Residue replacements in a minibinder against elongation factor P

The target is elongation factor P.

Target sequence: MRIYHSNNFRSGRKIIFENEPCLIESSEFVKPGKGQSFVRVKLRKLLTKQLIEKTFKSTDSLEIADIIEYTLSYLYNDGRFWYFINNNTFEELSVDEKIIGVHKKWLLEQDTCIVTLWNNQPISITPNNFVNLKVIHVQATLKGDTINTSSTKLATLSTGAIVRVPLFIQVGSLIKVDTRSGEYVSRIK

Starting binder sequence: QRFRVRISPSDSREARRVLRQLEANPPSDDLKLKATRALARLRRDGDSQYADVLRVAKEIQRAQ

Backbone model:
Amino acid sequence: MRIYHSNNFRSGRKIIFENEPCLIESSEFVKPGKGQSFVRVKLRKLLTKQLIEKTFKSTDSLEIADIIEYTLSYLYNDGRFWYFINNNTFEELSVDEKIIGVHKKWLLEQDTCIVTLWNNQPISITPNNFVNLKVIHVQATLKGDTINTSSTKLATLSTGAIVRVPLFIQVGSLIKVDTRSGEYVSRIK
Amino acid sequence: QRFRVRISPSDSREARRVLRQLEANPPSDDLKLKATRALARLRRDGDSQYADVLRVAKEIQRAQ
Repeated sequence: MRIYHSNNFRSGRKIIFENEPCLIESSEFVKPGKGQSFVRVKLRKLLTKQLIEKTFKSTDSLEIADIIEYTLSYLYNDGRFWYFINNNTFEELSVDEKIIGVHKKWLLEQDTCIVTLWNNQPISITPNNFVNLKVIHVQATLKGDTINTSSTKLATLSTGAIVRVPLFIQVGSLIKVDTRSGEYVSRIK
Repeated sequence: QRFRVRISPSDSREARRVLRQLEANPPSDDLKLKATRALARLRRDGDSQYADVLRVAKEIQRAQ
């Protein structure tokens, strides 16, 4: 059983807390003038994405989580499973729709994404930070309306994603989107 | 090494193209990406040869 001692808790390390895999997002070591040292950490639960704060004594330790991340190419989905392939080995991996979740709107065939496994089971996917998507519908704008003269409008993209875009964007445009924020970045063509 | 791939007239045009590329060329990152792209198309189209093409791709990769 592999462990981290609390004095080795660092951002980026993955541990088991309350039988769940967690990512240490931050750690703060505190050494009082007198008394026992302790470590205050922020843990991201990897199954739920919930953030919690916890304090550990200097004598505490946590088991290392068996987390593996693969960069895979998205192939296809049948509505229940999304299928990915390793471009180097051609090994295929299927991921349940429930794990893909809302990220399906950022997946384009042949694009890569990161698939995260815990104990060899998929638990999440991370799409590319940026994707290029075609606009298929834009919000109608009212001429002469000062409220409607805001610098943005809603666009529906080919994957069903809805993104706020500048007024000059029209149907057929190819736009870059930041998948982390869901925000328009630029027009490609 | 010679790969034992059976290509019949009923195979899809895409499957035949992928198999010929894999057999004729040394492995490269560009070829692997092209093969992945073609496999994605075969999978999307429900081509019955997807599994055979995937198996051959794995065999060629392991032989290198």

All structures and all changes in binding described here are computational predictions, and none has been checked by measurement.

The first variant carries the binder replacement L54V, and predicted binding is essentially unchanged. Leu54, in helix 3, packs against target Phe90, whereas the shorter valine only grazes the ring. This particular contact seems to contribute little, and the starting design remains the reference.

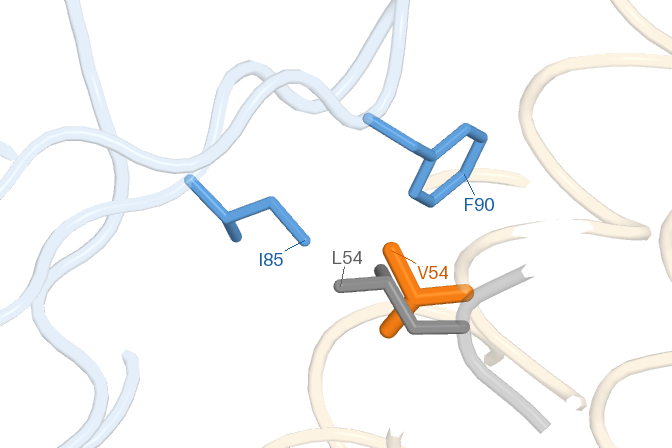
L54V beside target Ile85 and Phe90, with the old side chain in gray, the new one in orange and target residues in blue. Throughout, dashed lines are the polar contacts of just the one model drawn; the text counts only contacts that most of the models share.

Together, R37P and L54Y are predicted to weaken binding. In the reference, Arg37 of helix 2 hydrogen-bonds to target Gln110 and binder Leu54 rests on target Phe90, but the variant cannot be placed reliably. Proline may disrupt the helix, or tyrosine may crowd the interface. Neither is kept.

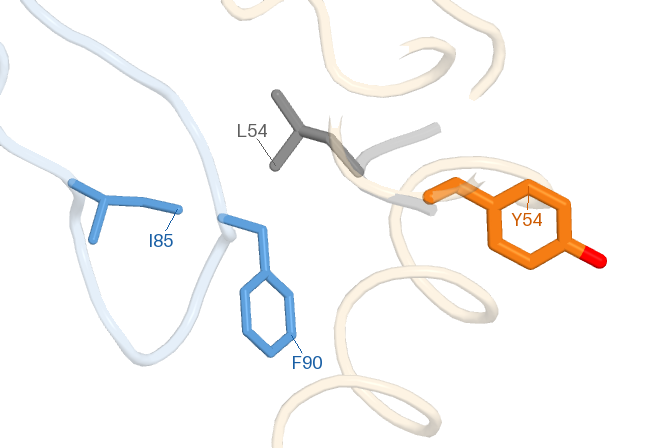
L54Y with target Ile85 and Phe90.

The variant combining T36Y and Y50V comes out behind in the prediction and is dropped. It removes two hydrogen-bonding side chains: Thr36 in helix 2, which engages target Asn87, and Tyr50 in helix 3, which engages target Glu92. No dependable binding mode emerges, possibly because tyrosine is too bulky at position 36 or valine too short and nonpolar at position 50.

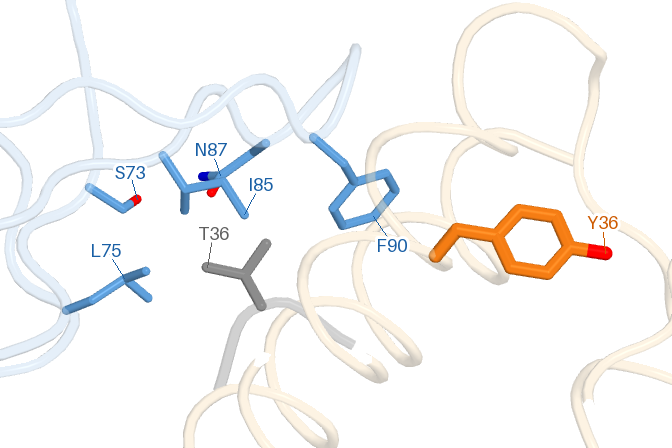
T36Y laid onto the reference pose, near target Leu75, Ile85, Asn87 and Phe90.

A40S and R43K, both in helix 2, are predicted to boost binding. Binder Ser40 retains alanine's packing against target Leu75, adds a hydrogen bond to that residue's backbone and contacts target Gln110. Binder Lys43 lies against target Tyr76, as arginine did, and also meets target Tyr83 and forms a salt bridge with target Glu92. Either set of new contacts could account for the gain, and this variant becomes the reference.

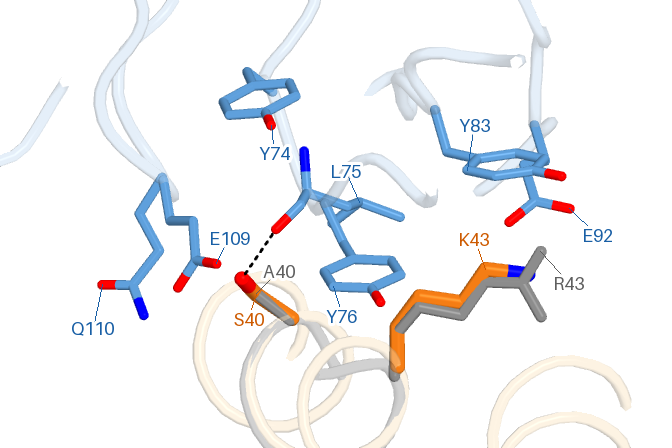
A40S and R43K among target Leu75, Tyr76, Tyr83, Glu92 and Gln110.

With L33Y, R44K and K58R, predicted binding is reduced. In helix 2, Tyr33 reaches target Gln110, where leucine only brushed target Asn87, and Lys44 preserves the contacts with target Tyr76 and Glu109. In helix 3, Arg58 keeps the salt bridge to target Glu91 and adds a hydrogen bond to the backbone of target Phe90. However, binder Thr36 and Ser40 lose their packing against target Asn87 and Gln110, respectively, which may outweigh the additions. The reference is retained.

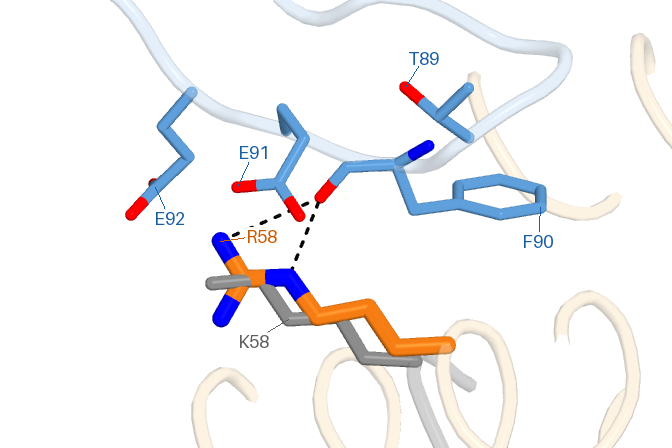
K58R alongside target Thr89, Phe90, Glu91 and Glu92.

The replacements K32E, K58E and R62V are predicted to diminish binding greatly and are discarded. Binder Lys32 and Lys58 normally flank target Phe90, while binder Lys58 and Arg62 pair with target Glu91. The variant has no trustworthy pose. Removing three positive charges and adding two negative ones plausibly turns attraction to this acidic part of the target into repulsion.

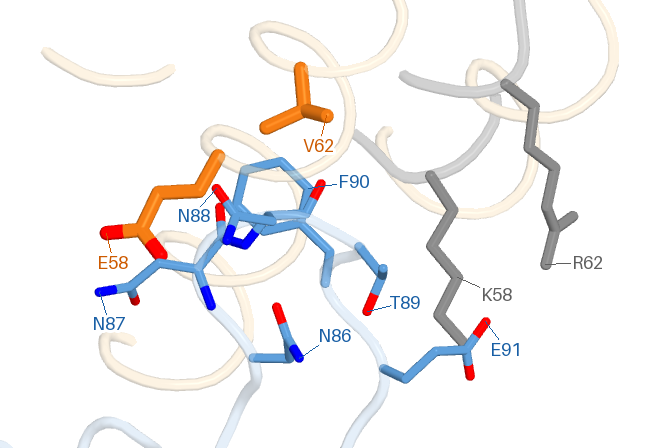
K58E and R62V superimposed on the reference pose, near target Asn88, Phe90 and Glu91.

Q21E with T36V comes out ahead in the prediction. Position 21, in helix 1, has no persistent target contact with either side chain. Binder Val36 gives up threonine's hydrogen bond to target Asn87 but still packs there, and it adds contact with target Ile85. A similarly sized nonpolar residue may suit that hydrophobic neighbor better, although the two replacements are not tested apart. Both enter the reference.

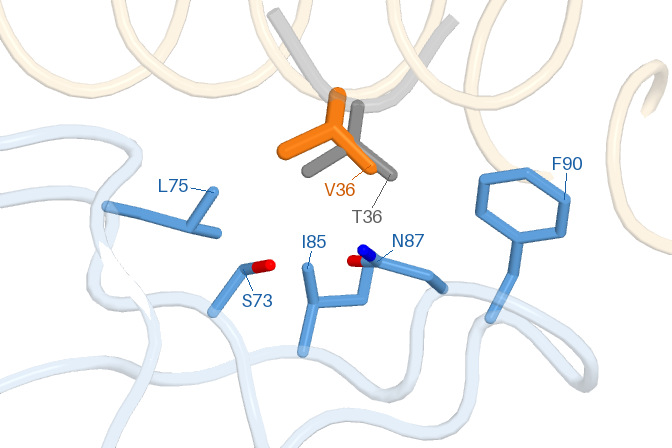
T36V with target Leu75, Ile85, Asn87 and Phe90.

A35F, in helix 2, is predicted to weaken binding. Phenylalanine contacts target Phe90 just as alanine does, but binder Lys32 and Leu39 lose their packing on that ring, and binder Val36 loses its packing on target Asn87. The larger side chain appears to hold its neighbors away from the surface, and Ala35 stays.

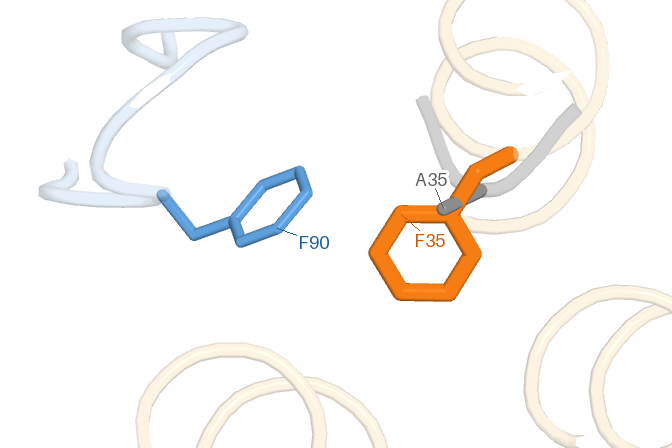
A35F next to target Phe90.

Predicted binding is sharply reduced when L33K, L39R and K43A are combined in helix 2. In the reference, binder Leu33 hardly reaches the target, but binder Leu39 covers target Phe90 and binder Lys43 lies along target Tyr76 and Tyr83. The variant's placement is uncertain. A charge at a hydrophobic contact and the loss of a long side chain against the tyrosines are both plausible causes, and the set is rejected.

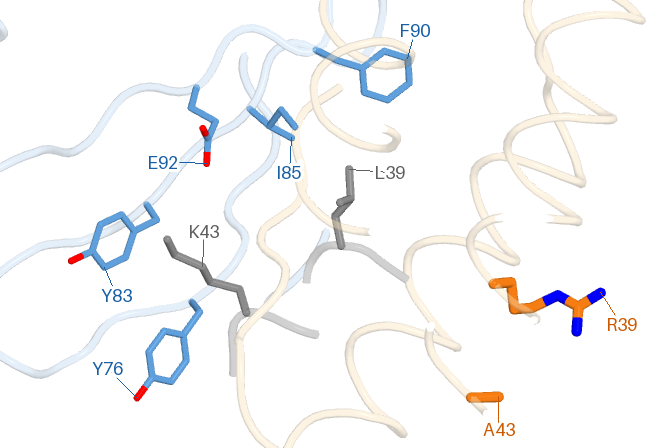
K43A and L39R laid onto the reference pose, with target Tyr76, Tyr83, Ile85, Phe90 and Glu92.

The variant bearing K32I, A57F and K58W comes out far behind in the prediction and is set aside. All three original binder residues touch target Phe90, and Lys32 now also hydrogen-bonds to target Asn88. No reliable complex is obtained. Two large aromatic groups on helix 3 may overfill the space around the target ring, though a cost at position 32 cannot be excluded.

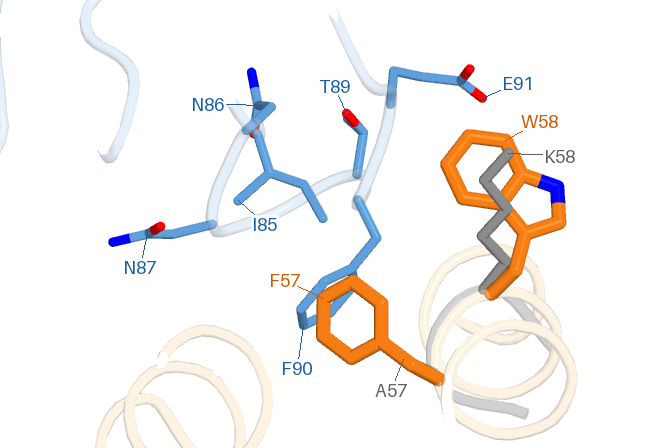
A57F and K58W overlaid on the reference pose, near target Ile85, Asn87, Phe90 and Glu91.

K32Y and V36H are predicted to weaken binding severely. They replace the binder lysine that meets target Asn88 and Phe90 and the valine that meets target Ile85 and Asn87, leaving the pose unresolved. Rigid rings may fit poorly along this stretch of helix 2, and neither is adopted.

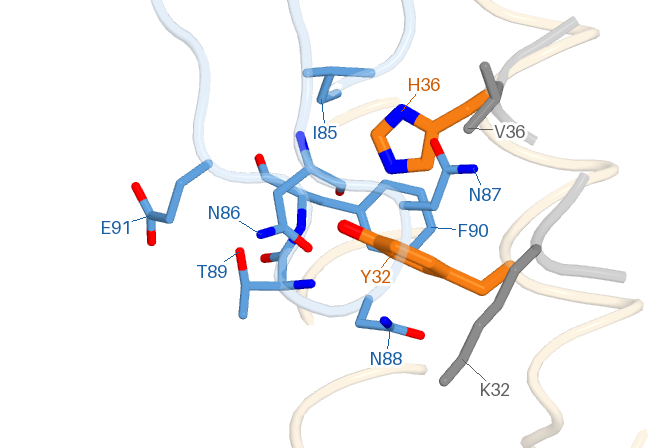
K32Y and V36H placed on the reference pose, beside target Ile85, Asn87, Asn88 and Phe90.

The single replacement R44L is predicted to diminish binding greatly. Arg44, in helix 2, packs against target Tyr76 and forms a salt bridge with target Glu109. Leucine offers nonpolar surface but no charge, and the variant lacks a credible pose. This suggests that the ion pair matters, and arginine is retained.

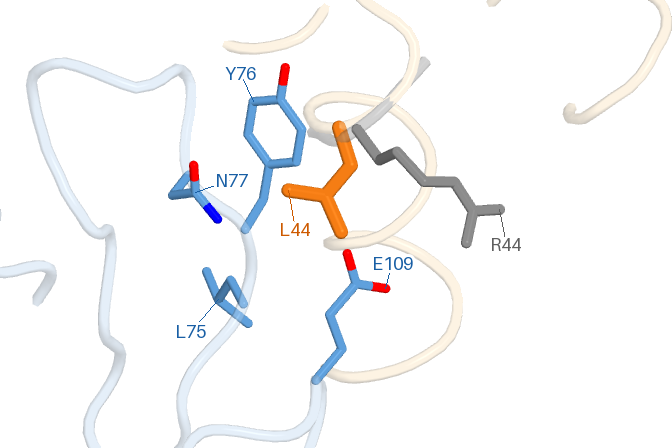
R44L laid onto the reference pose, with target Leu75, Tyr76, Asn77 and Glu109.

With K43W, predicted binding is much reduced. Binder Lys43 sits against target Tyr76 and Tyr83, where an aromatic partner might seem suitable, yet the tryptophan variant cannot be positioned with confidence. The site may need a slender, flexible side chain, with positive charge helpful near target Glu92. The reference keeps lysine.

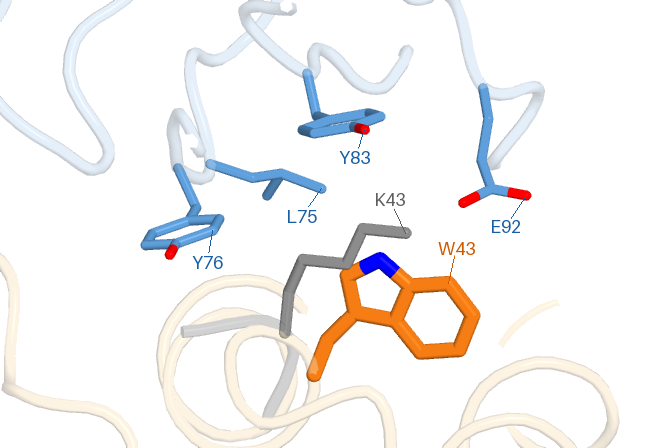
K43W superimposed on the reference pose, among target Leu75, Tyr76, Tyr83 and Glu92.

R44T comes out far behind in the prediction and is not kept. Threonine is polar but short and neutral, so it is unlikely to reproduce the contacts of binder Arg44 with target Tyr76 and Glu109, and no firm pose is found. Taken with the leucine result, this points to a need for reach and positive charge.

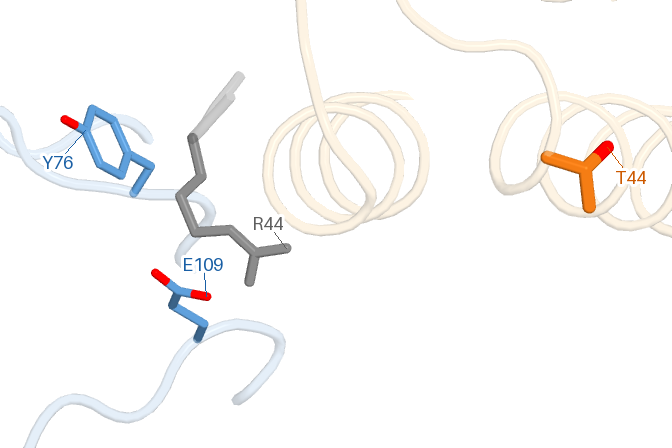
R44T overlaid on the reference pose, with target Tyr76 and Glu109.

V36I leaves predicted binding about the same. Binder Val36 contacts target Ile85 and Asn87, whereas isoleucine contacts target Asn87 and Phe90. One hydrophobic contact apparently substitutes for another, and valine remains in the reference.

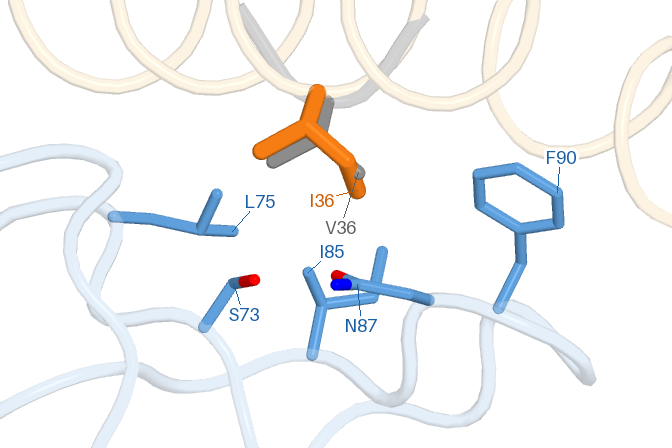
V36I near target Leu75, Ile85, Asn87 and Phe90.

Pairing K43R with K58E is predicted to weaken binding greatly. Binder Arg43 keeps the packing against target Tyr76 and Tyr83 and makes a salt bridge to target Glu92, which lysine lacks in the current reference. Binder Glu58 still touches target Phe90, now joined by binder Gln61, but loses its contacts with target Glu91. Repulsion between these two glutamates is the likelier cause, although it is not isolated. The reference stands.

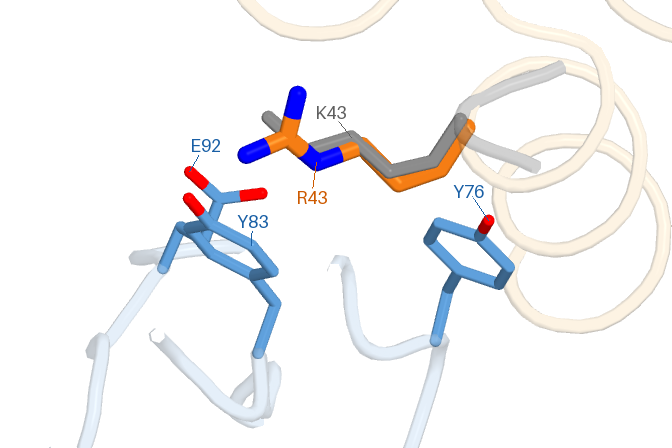
K43R with target Tyr76, Tyr83 and Glu92.

P27R, in a binder loop, is predicted to strengthen binding. Neither proline nor arginine makes a lasting target contact. Elsewhere, binder Leu22, Val36 and Gln61 gain packing against target Phe90, while binder Lys32 loses it and binder Leu54 loses contact with target Glu92. A more flexible loop may let the helices settle differently, but no direct contact explains the gain. Arg27 is carried forward.

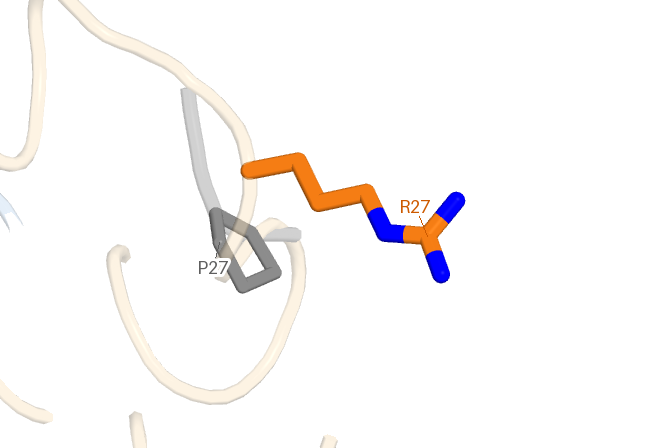
P27R, with no target residue close enough to be drawn.

Predicted binding is improved by A15V, R37A and K58Q together. Position 15, in helix 1, still has no stable target contact, and binder Ala37 gives up arginine's hydrogen bond to target Gln110. Binder Gln58 stays against target Phe90 and hydrogen-bonds to its backbone, while the salt bridges from binder positions 58 and 62 to target Glu91 disappear. Binder Lys32 regains contact with target Phe90 as binder Val36 loses it, and binder Tyr50 reaches target Leu75. No single replacement can be credited, but the lost polar contacts appear dispensable here. All three are kept.

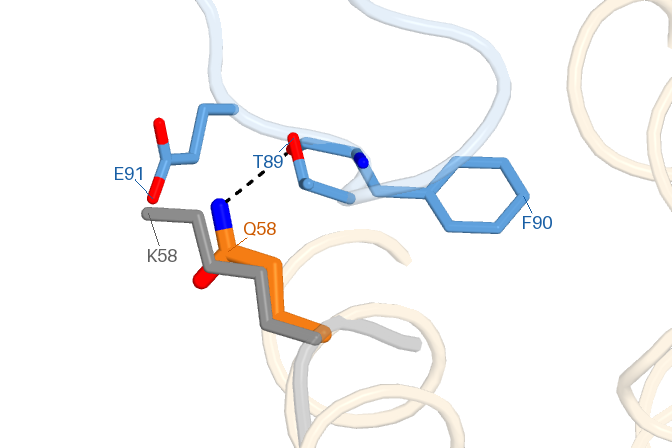
K58Q beside target Thr89, Phe90 and Glu91.

This last variant is the best overall and comes out far ahead of the starting design in the prediction. It carries A15V, Q21E, P27R, T36V, R37A, A40S, R43K and K58Q, and its interface is modelled with confidence.

Final binder sequence: QRFRVRISPSDSREVRRVLRELEANPRSDDLKLKAVAALSRLKRDGDSQYADVLRVAQEIQRAQ

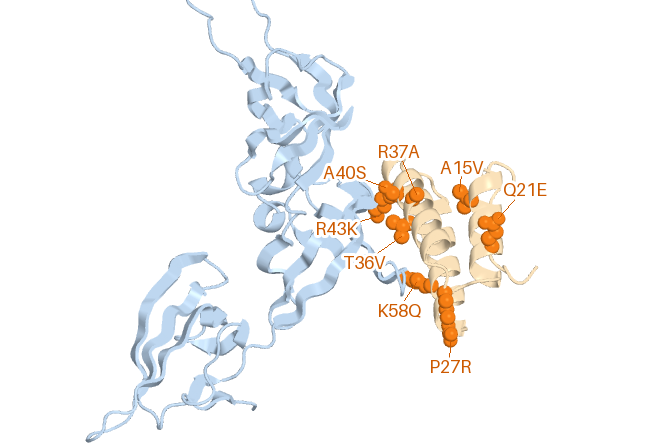
The final complex, with the target in pale blue, the binder in pale orange and side chains that differ from the start as orange spheres.

The predictions favor a binder that encloses target Phe90 with small, aliphatic or flexible side chains, here Leu22, Lys32, Ala35, Leu39, Leu54, Ala57, Gln58 and Gln61. Valine or isoleucine suits binder position 36, beside target Asn87. Neutral polar residues at binder positions 40 and 58 hydrogen-bond to the target backbone at Leu75 and Phe90, although each arrived with other replacements. Long, positively charged side chains are favored at binder positions 43 and 44, where they lie against target Tyr76 and pair with target Glu92 and Glu109, respectively. Binder Tyr50 adds a hydrogen bond to target Glu92.

The predictions argue most directly against neutral replacements of binder Arg44 and against large aromatic residues at binder positions 35 and 43. Combined variants also suggest avoiding glutamate at binder position 58, a charge at 39, proline within helix 2, and bulky rings at 32, 36, 54, 57 and 58.